Biochemist: The target is a transcriptional repressor from a Porphyromonadaceae bacterium: MEDPVIIQKLEHREIKPTAMWILVLKTLLKQTYAISVNDLENILDRADRITLFRTLKTFEQHGLVHRIDDGTGVMKYALTREAYHSAPERFHIHFFCTQCEKTYCILNSAIPDFKLPVNFRMDDVSVVMKGICDNCNHQSRQKINASDKSAP

The starting binder is a nanobody, numbered sequentially along its chain: QVQLQESGGGLVQAGGSLRLSCAASGGTSSIKNMAWFRQAPGKAREFAAGIVVENSLTDYEDSVKGRFTISRDNAKNTMYLQMNSLKPEDTAVYYCAARTEPVNIYFMSVELDWYWGKGTQVTVSS

Here is the predicted structure of the unmutated complex.
């Protein structure tokens, strides 16, 4: 069953939907973190890798997804907030978890005010923070607490 | 079936604060997203704030950013909305919403197939 919301979003961006584009968009809609083409290929088992690359590039060109370089050497993709708002945000803030290696898009965080050299103009900025995500931090605390409770 | 119960609404003066609660029951381990929507008199229901259960990522409607804070207590299966610096424009029925199919944080503002609470009235007097 086609999701009318997905069709409406594609038509709003003047993208003619195909079965592949709907499938990829549906898959991205279910992801709570950024994914690579390899991840997408694994989820969509029978999809052609070249077609997946082209679909993601089309989505990027029309502002539906953005590409993330999180420093791992593997490009990841996430849906773009600007696709669904009248005033697009210029800044993308991401968090890379060093334990599970997932990359999250962080909303509603302010980018610090950086001083630039004289006559430098900032047109764009991208921030990648690294650390331990909530899920991994919670699992580590559960292991520590269980070990502590087995004493005495 | 997921069931949602809001509480904490009421009357408050402009500039005041309220904390809304949403207790979830019935299949709560399957909840992937939770959100608060609101409906002002004579207007459509609109997204206010949302949270992804797996990783606690949040999103807010622009008009409430910096004033509202969504949070969740995993042990109690309860979501909260701390509302500060309230304005008369915040007067609405506030609805708790939940999804068992995950949705990307950027699409929580779309009215999809949510399980809905019954709503709680918030009235901000000027």

How does it sit?

Structural biologist: Its CDR2 lies against the target's Thr32, Lys102, Tyr104 and Asp134, while CDR3 covers the target's Leu29, Leu79 and Leu107. Binder Asp59 and Asp62 form salt bridges with target Arg81. All structures and binding changes here are computed, with no measurement to confirm them.

Biochemist: What happens with L57F and L112I together?

Structural biologist: Binder Leu57 rests on target Tyr104, while Leu112 in CDR3 has no steady partner. The model makes this variant much less likely to bind and finds no reliable pose. Phenylalanine may be too bulky there, but either mutation could be responsible.

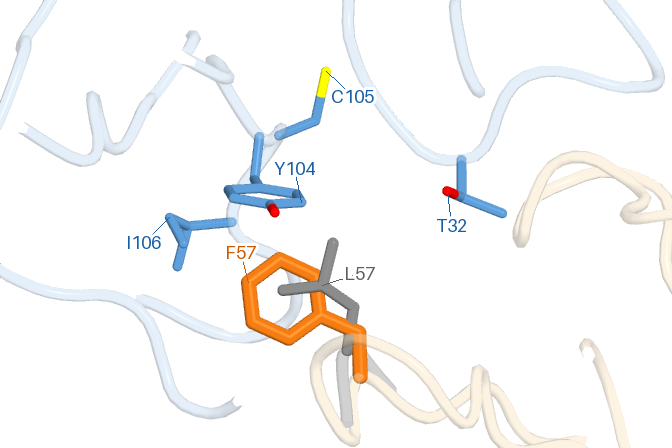
L57F near target Thr32 and Tyr104, with the old side chain gray, the new one orange and target residues blue. Dashes in these pictures mark polar contacts in a single prediction; the text counts only contacts that most of the models share.

Biochemist: And L57P with N104R?

Structural biologist: Besides Leu57, this replaces CDR3's Asn104, which packs against target Leu29 and Leu79 and hydrogen-bonds to the backbone of Leu29 and Gln31. Predicted binding becomes far less likely, with no convincing placement. Proline could distort CDR2, or arginine could crowd the leucines.

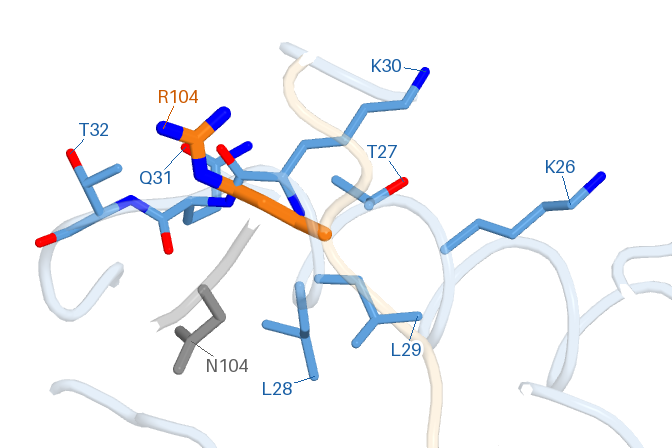
N104R laid onto the earlier pose, near target Leu29 and Gln31.

Biochemist: What about Y106G?

Structural biologist: Binder Tyr106 lies across target Leu79, Arg81, Cys105 and Leu107. By the model, the variant is more likely to bind, and it becomes the working design. Glycine only grazes the surface, but binder Asp59 now packs against target Arg81, and binder Phe107 trades target Tyr84 for Thr80. Removing the ring may let its neighbours settle.

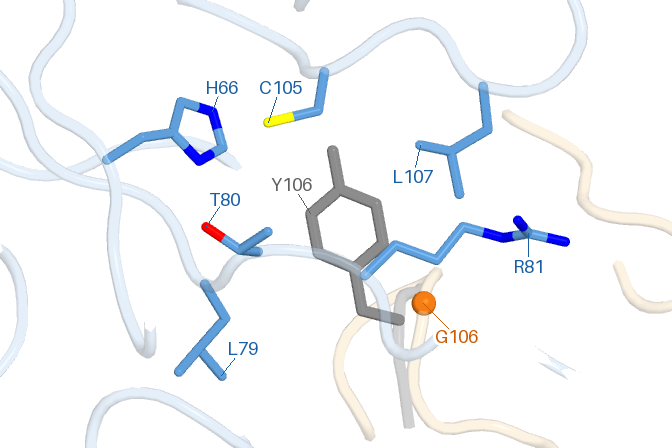
Y106G beside target Leu79, Arg81, Cys105 and Leu107.

Biochemist: How do P102L and F107Y fare together?

Structural biologist: In CDR3, Pro102 skims target Leu29, Lys30 and Thr32, and Phe107 contacts target Lys9, Leu29, Leu79, Thr80 and Glu82. The pair is much less likely to bind, according to the model. With no trustworthy pose, contacts cannot say why.

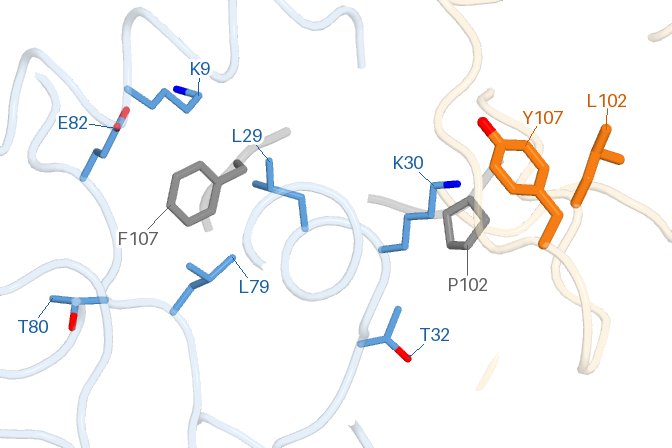
P102L and F107Y laid onto the earlier pose, near target Leu29, Thr32 and Leu79.

Biochemist: What does V110P do?

Structural biologist: Val110 in CDR3 touches target Met1. With proline, the model rates binding more likely, so this is the new working design. Pro110 has no steady contact, while binder Phe107 exchanges target Lys9 for Arg81. Proline restricts the backbone and may steady the loop.

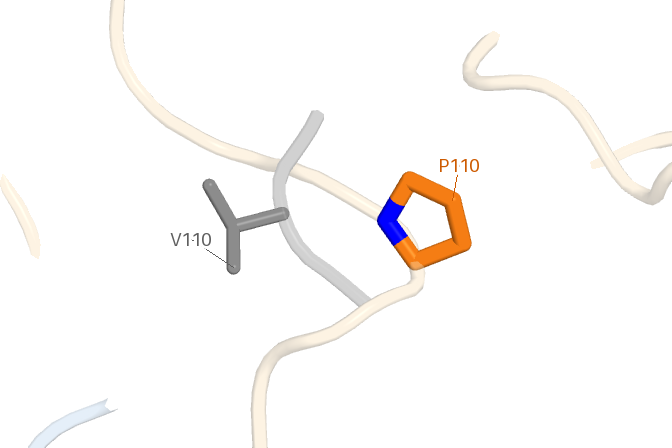
V110P, with the old binder laid onto the new pose.

Biochemist: Suppose V103I is combined with F107Y?

Structural biologist: Binder Val103 brushes target Leu29 and Thr32, and Phe107 now sits against target Leu29, Leu79, Thr80, Arg81 and Tyr84. The variant is predicted to be more likely to bind, and both mutations join the working design. The longer Ile103 packs on target Leu29. Tyr107 keeps both leucines, reaches target Lys9 and Glu82, and hydrogen-bonds to the Thr80 backbone. Binder Thr58 also gains a hydrogen bond to target Asn108. Either mutation could supply the benefit.

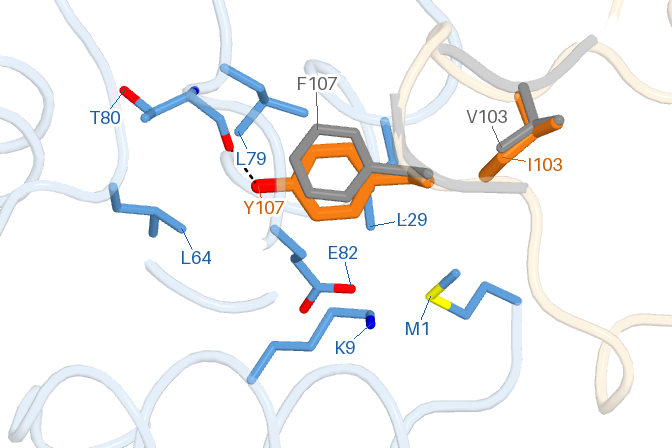
V103I and F107Y near target Lys9, Leu29, Leu79 and Thr80.

Biochemist: What about N55K in CDR2?

Structural biologist: Binder Asn55 hydrogen-bonds to the target's Thr32 backbone and packs against its Tyr104. Lysine leaves the design less likely to bind, by the model. It touches target Tyr104 and Asn135 but loses that hydrogen bond, and the salt bridge from binder Glu54 to target Lys102 disappears. A short, neutral amide seems to suit this network better.

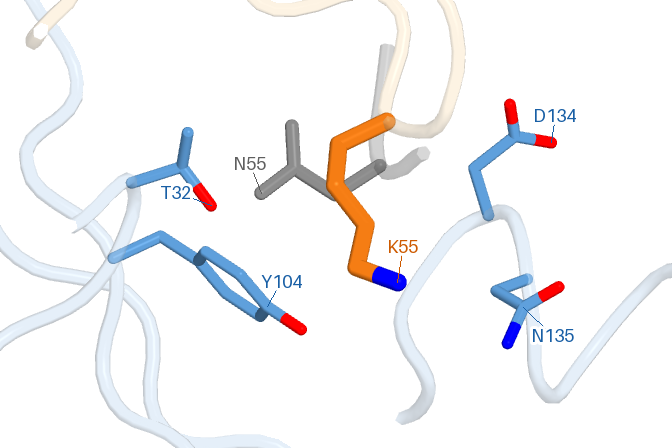
N55K among target Thr32, Tyr104, Asp134 and Asn135.

Biochemist: And P102L alone?

Structural biologist: Binder Pro102 makes only glancing contact with target Leu29 and Lys30. The modelled likelihood of binding is about the same, so proline stays. Leucine reaches target Thr32, but binder Glu54 loses its salt bridge, perhaps cancelling the gain. Leu102 and Tyr107 coexist here, so their earlier poor showing apparently depends on the surrounding loop.

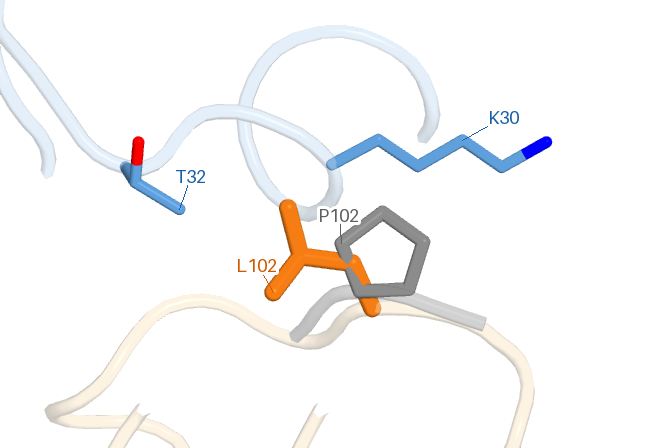
P102L beside target Lys30 and Thr32.

Biochemist: How about I103L with G106F?

Structural biologist: Binder Ile103 leans on target Leu29, and Gly106 lightly meets target Arg81, Glu82 and Leu107. Binding is less likely in the model. Leu103 hardly reaches Leu29. Phe106 packs against target Arg81, Cys105 and Leu107, but binder Tyr107 loses target Thr80 and Glu82. Either looser packing or a displaced tyrosine could be the cost.

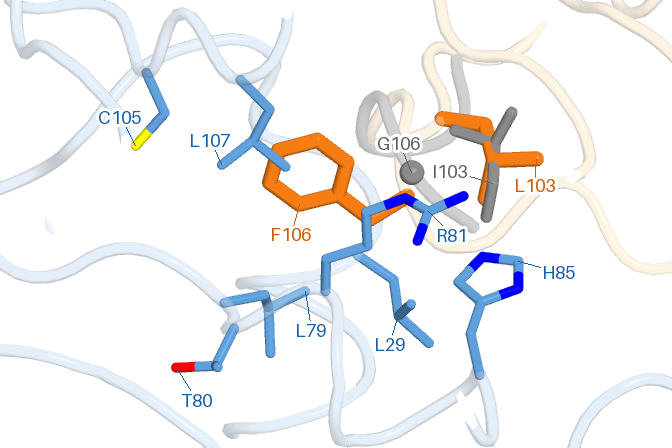
I103L and G106F near target Leu29, Arg81, Cys105 and Leu107.

Biochemist: Does E111D matter?

Structural biologist: Glu111 in CDR3 has no lasting target contact. The model finds the variant about as likely to bind, and glutamate is kept. Aspartate carries the same charge and also finds no partner, so little change makes sense.

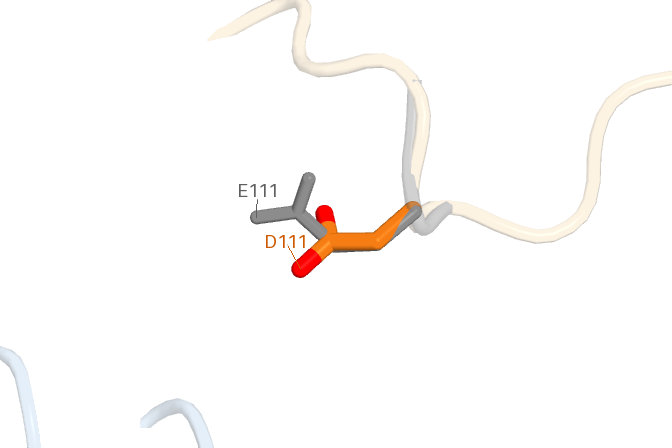
E111D, with no target residue close enough to draw.

Biochemist: What if G106Y restores the original tyrosine?

Structural biologist: Binder Gly106 is still just skimming target Arg81, Glu82 and Leu107. The reversal makes binding less likely, by the model. Tyrosine packs against target Arg81, Cys105 and Leu107, and its backbone hydrogen-bonds to His85. However, binder Ile105 loses target Leu107, and binder Tyr107 loses its packing on Thr80. This single mutation suggests that a ring here gains contacts at its neighbours' expense.

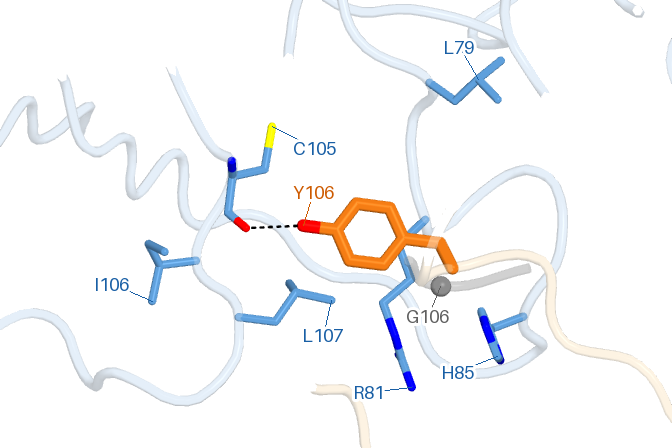
G106Y beside target Arg81, His85, Cys105 and Leu107.

Biochemist: What comes of D59E with Y107F?

Structural biologist: Binder Asp59 pairs with target Arg81 and touches Leu107, while binder Tyr107 covers target Leu29 and Leu79 and bonds to the Thr80 backbone. This variant is computed to be far less likely to bind. Glu59 keeps the salt bridge, but binder Tyr60 loses its backbone hydrogen bond to Arg81. Phe107 keeps the leucines but loses the Thr80 bond. Both the longer acid and the missing hydroxyl are plausible causes.

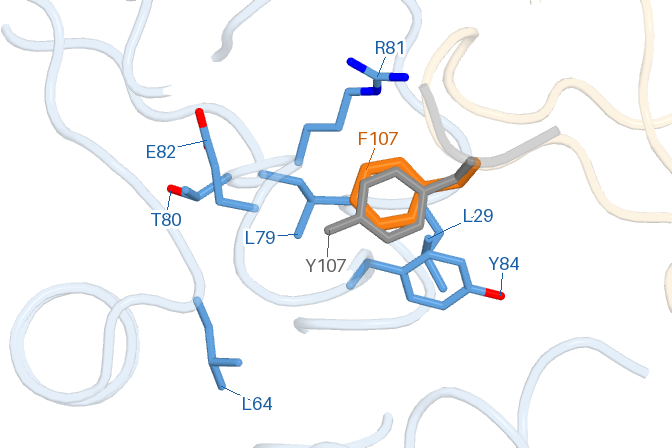
Y107F near target Leu29, Leu79, Thr80 and Tyr84.

Biochemist: And T58V?

Structural biologist: Thr58 in CDR2 hydrogen-bonds to target Asn108. The predicted chance of binding hardly moves, so threonine remains. Valine cannot make that bond, but binder Asp59 forms one with Asn108 instead, which may compensate.

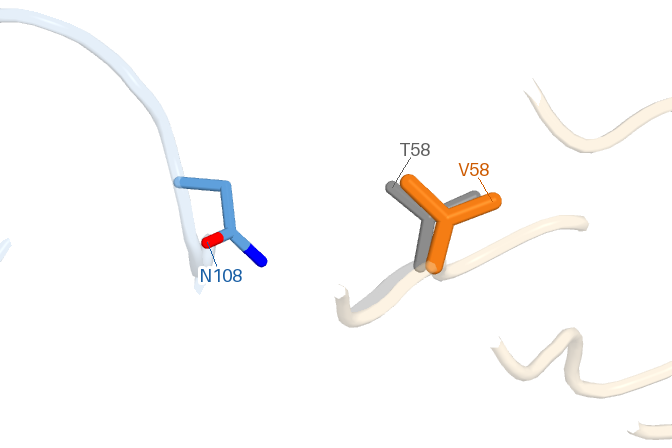
T58V beside target Asn108.

Biochemist: What about G106L together with Y107R?

Structural biologist: These replace the binder's lightly touching glycine and the tyrosine that lies over target Leu29 and Leu79. By the model, binding is much less likely, and no dependable pose emerges. Added bulk at 106 and a charge against the leucines could each be to blame.

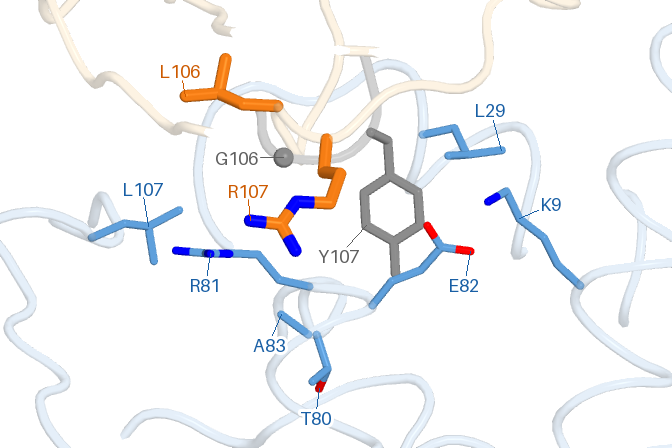
G106L and Y107R near target Lys9, Leu29, Thr80 and Arg81.

Biochemist: And I103V with G106F?

Structural biologist: Binder Ile103 packs against target Leu29, with Gly106 near target Arg81. The model judges this variant far less likely to bind. Val103 only brushes Leu29. Phe106 contacts target Leu79, Thr80, Arg81 and Leu107, while binder Ile105 and Tyr107 lose packing. The drop exceeds that for Leu103 with the same phenylalanine, suggesting that the smaller side chain at 103 adds to the cost.

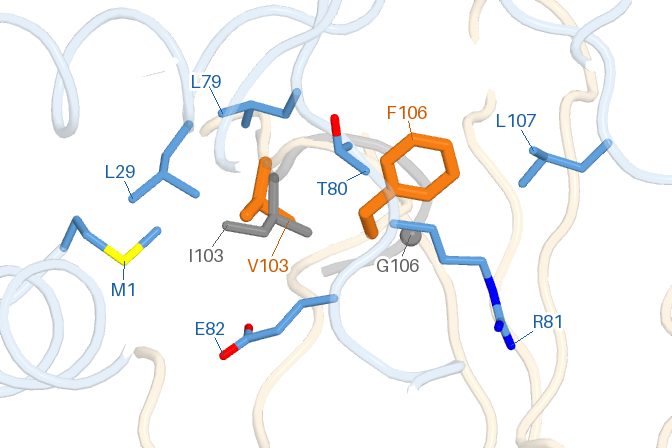
I103V and G106F near target Leu29, Leu79, Arg81 and Leu107.

Biochemist: Which design comes out best overall?

Structural biologist: The one carrying V103I, Y106G, F107Y and V110P. By the model, it is far more likely to bind than the start, and its interface is confidently predicted: QVQLQESGGGLVQAGGSLRLSCAASGGTSSIKNMAWFRQAPGKAREFAAGIVVENSLTDYEDSVKGRFTISRDNAKNTMYLQMNSLKPEDTAVYYCAARTEPINIGYMSPELDWYWGKGTQVTVSS

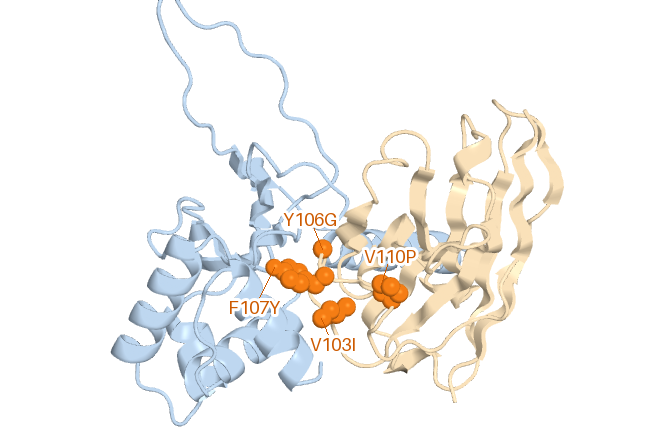
The final complex, with the target pale blue, the binder pale orange and the changed side chains as orange spheres.

Biochemist: So what does this target want from a binder?

Structural biologist: The predictions favor hydrophobic cover for its Leu29 and Leu79, from binder Ile103 and Tyr107, with the tyrosine also bonding to the target's Thr80 backbone. Binder Asn104 grips the target backbone nearby, and Ile105 covers target Leu107. Glycine at binder position 106 seems to leave them room, and proline at 110 may hold the loop.

In CDR2, they favor keeping Glu54 for target Lys102, Asn55 for target Thr32, Leu57 against target Tyr104 and Asp59 for target Arg81, though only Asn55 is varied alone. Binder positions 58, 102 and 111 tolerate the single mutations tried. The predictions argue against bulk at binder position 106 and lysine at 55 and, less certainly because the mutations come in pairs, against arginine at 104 or 107.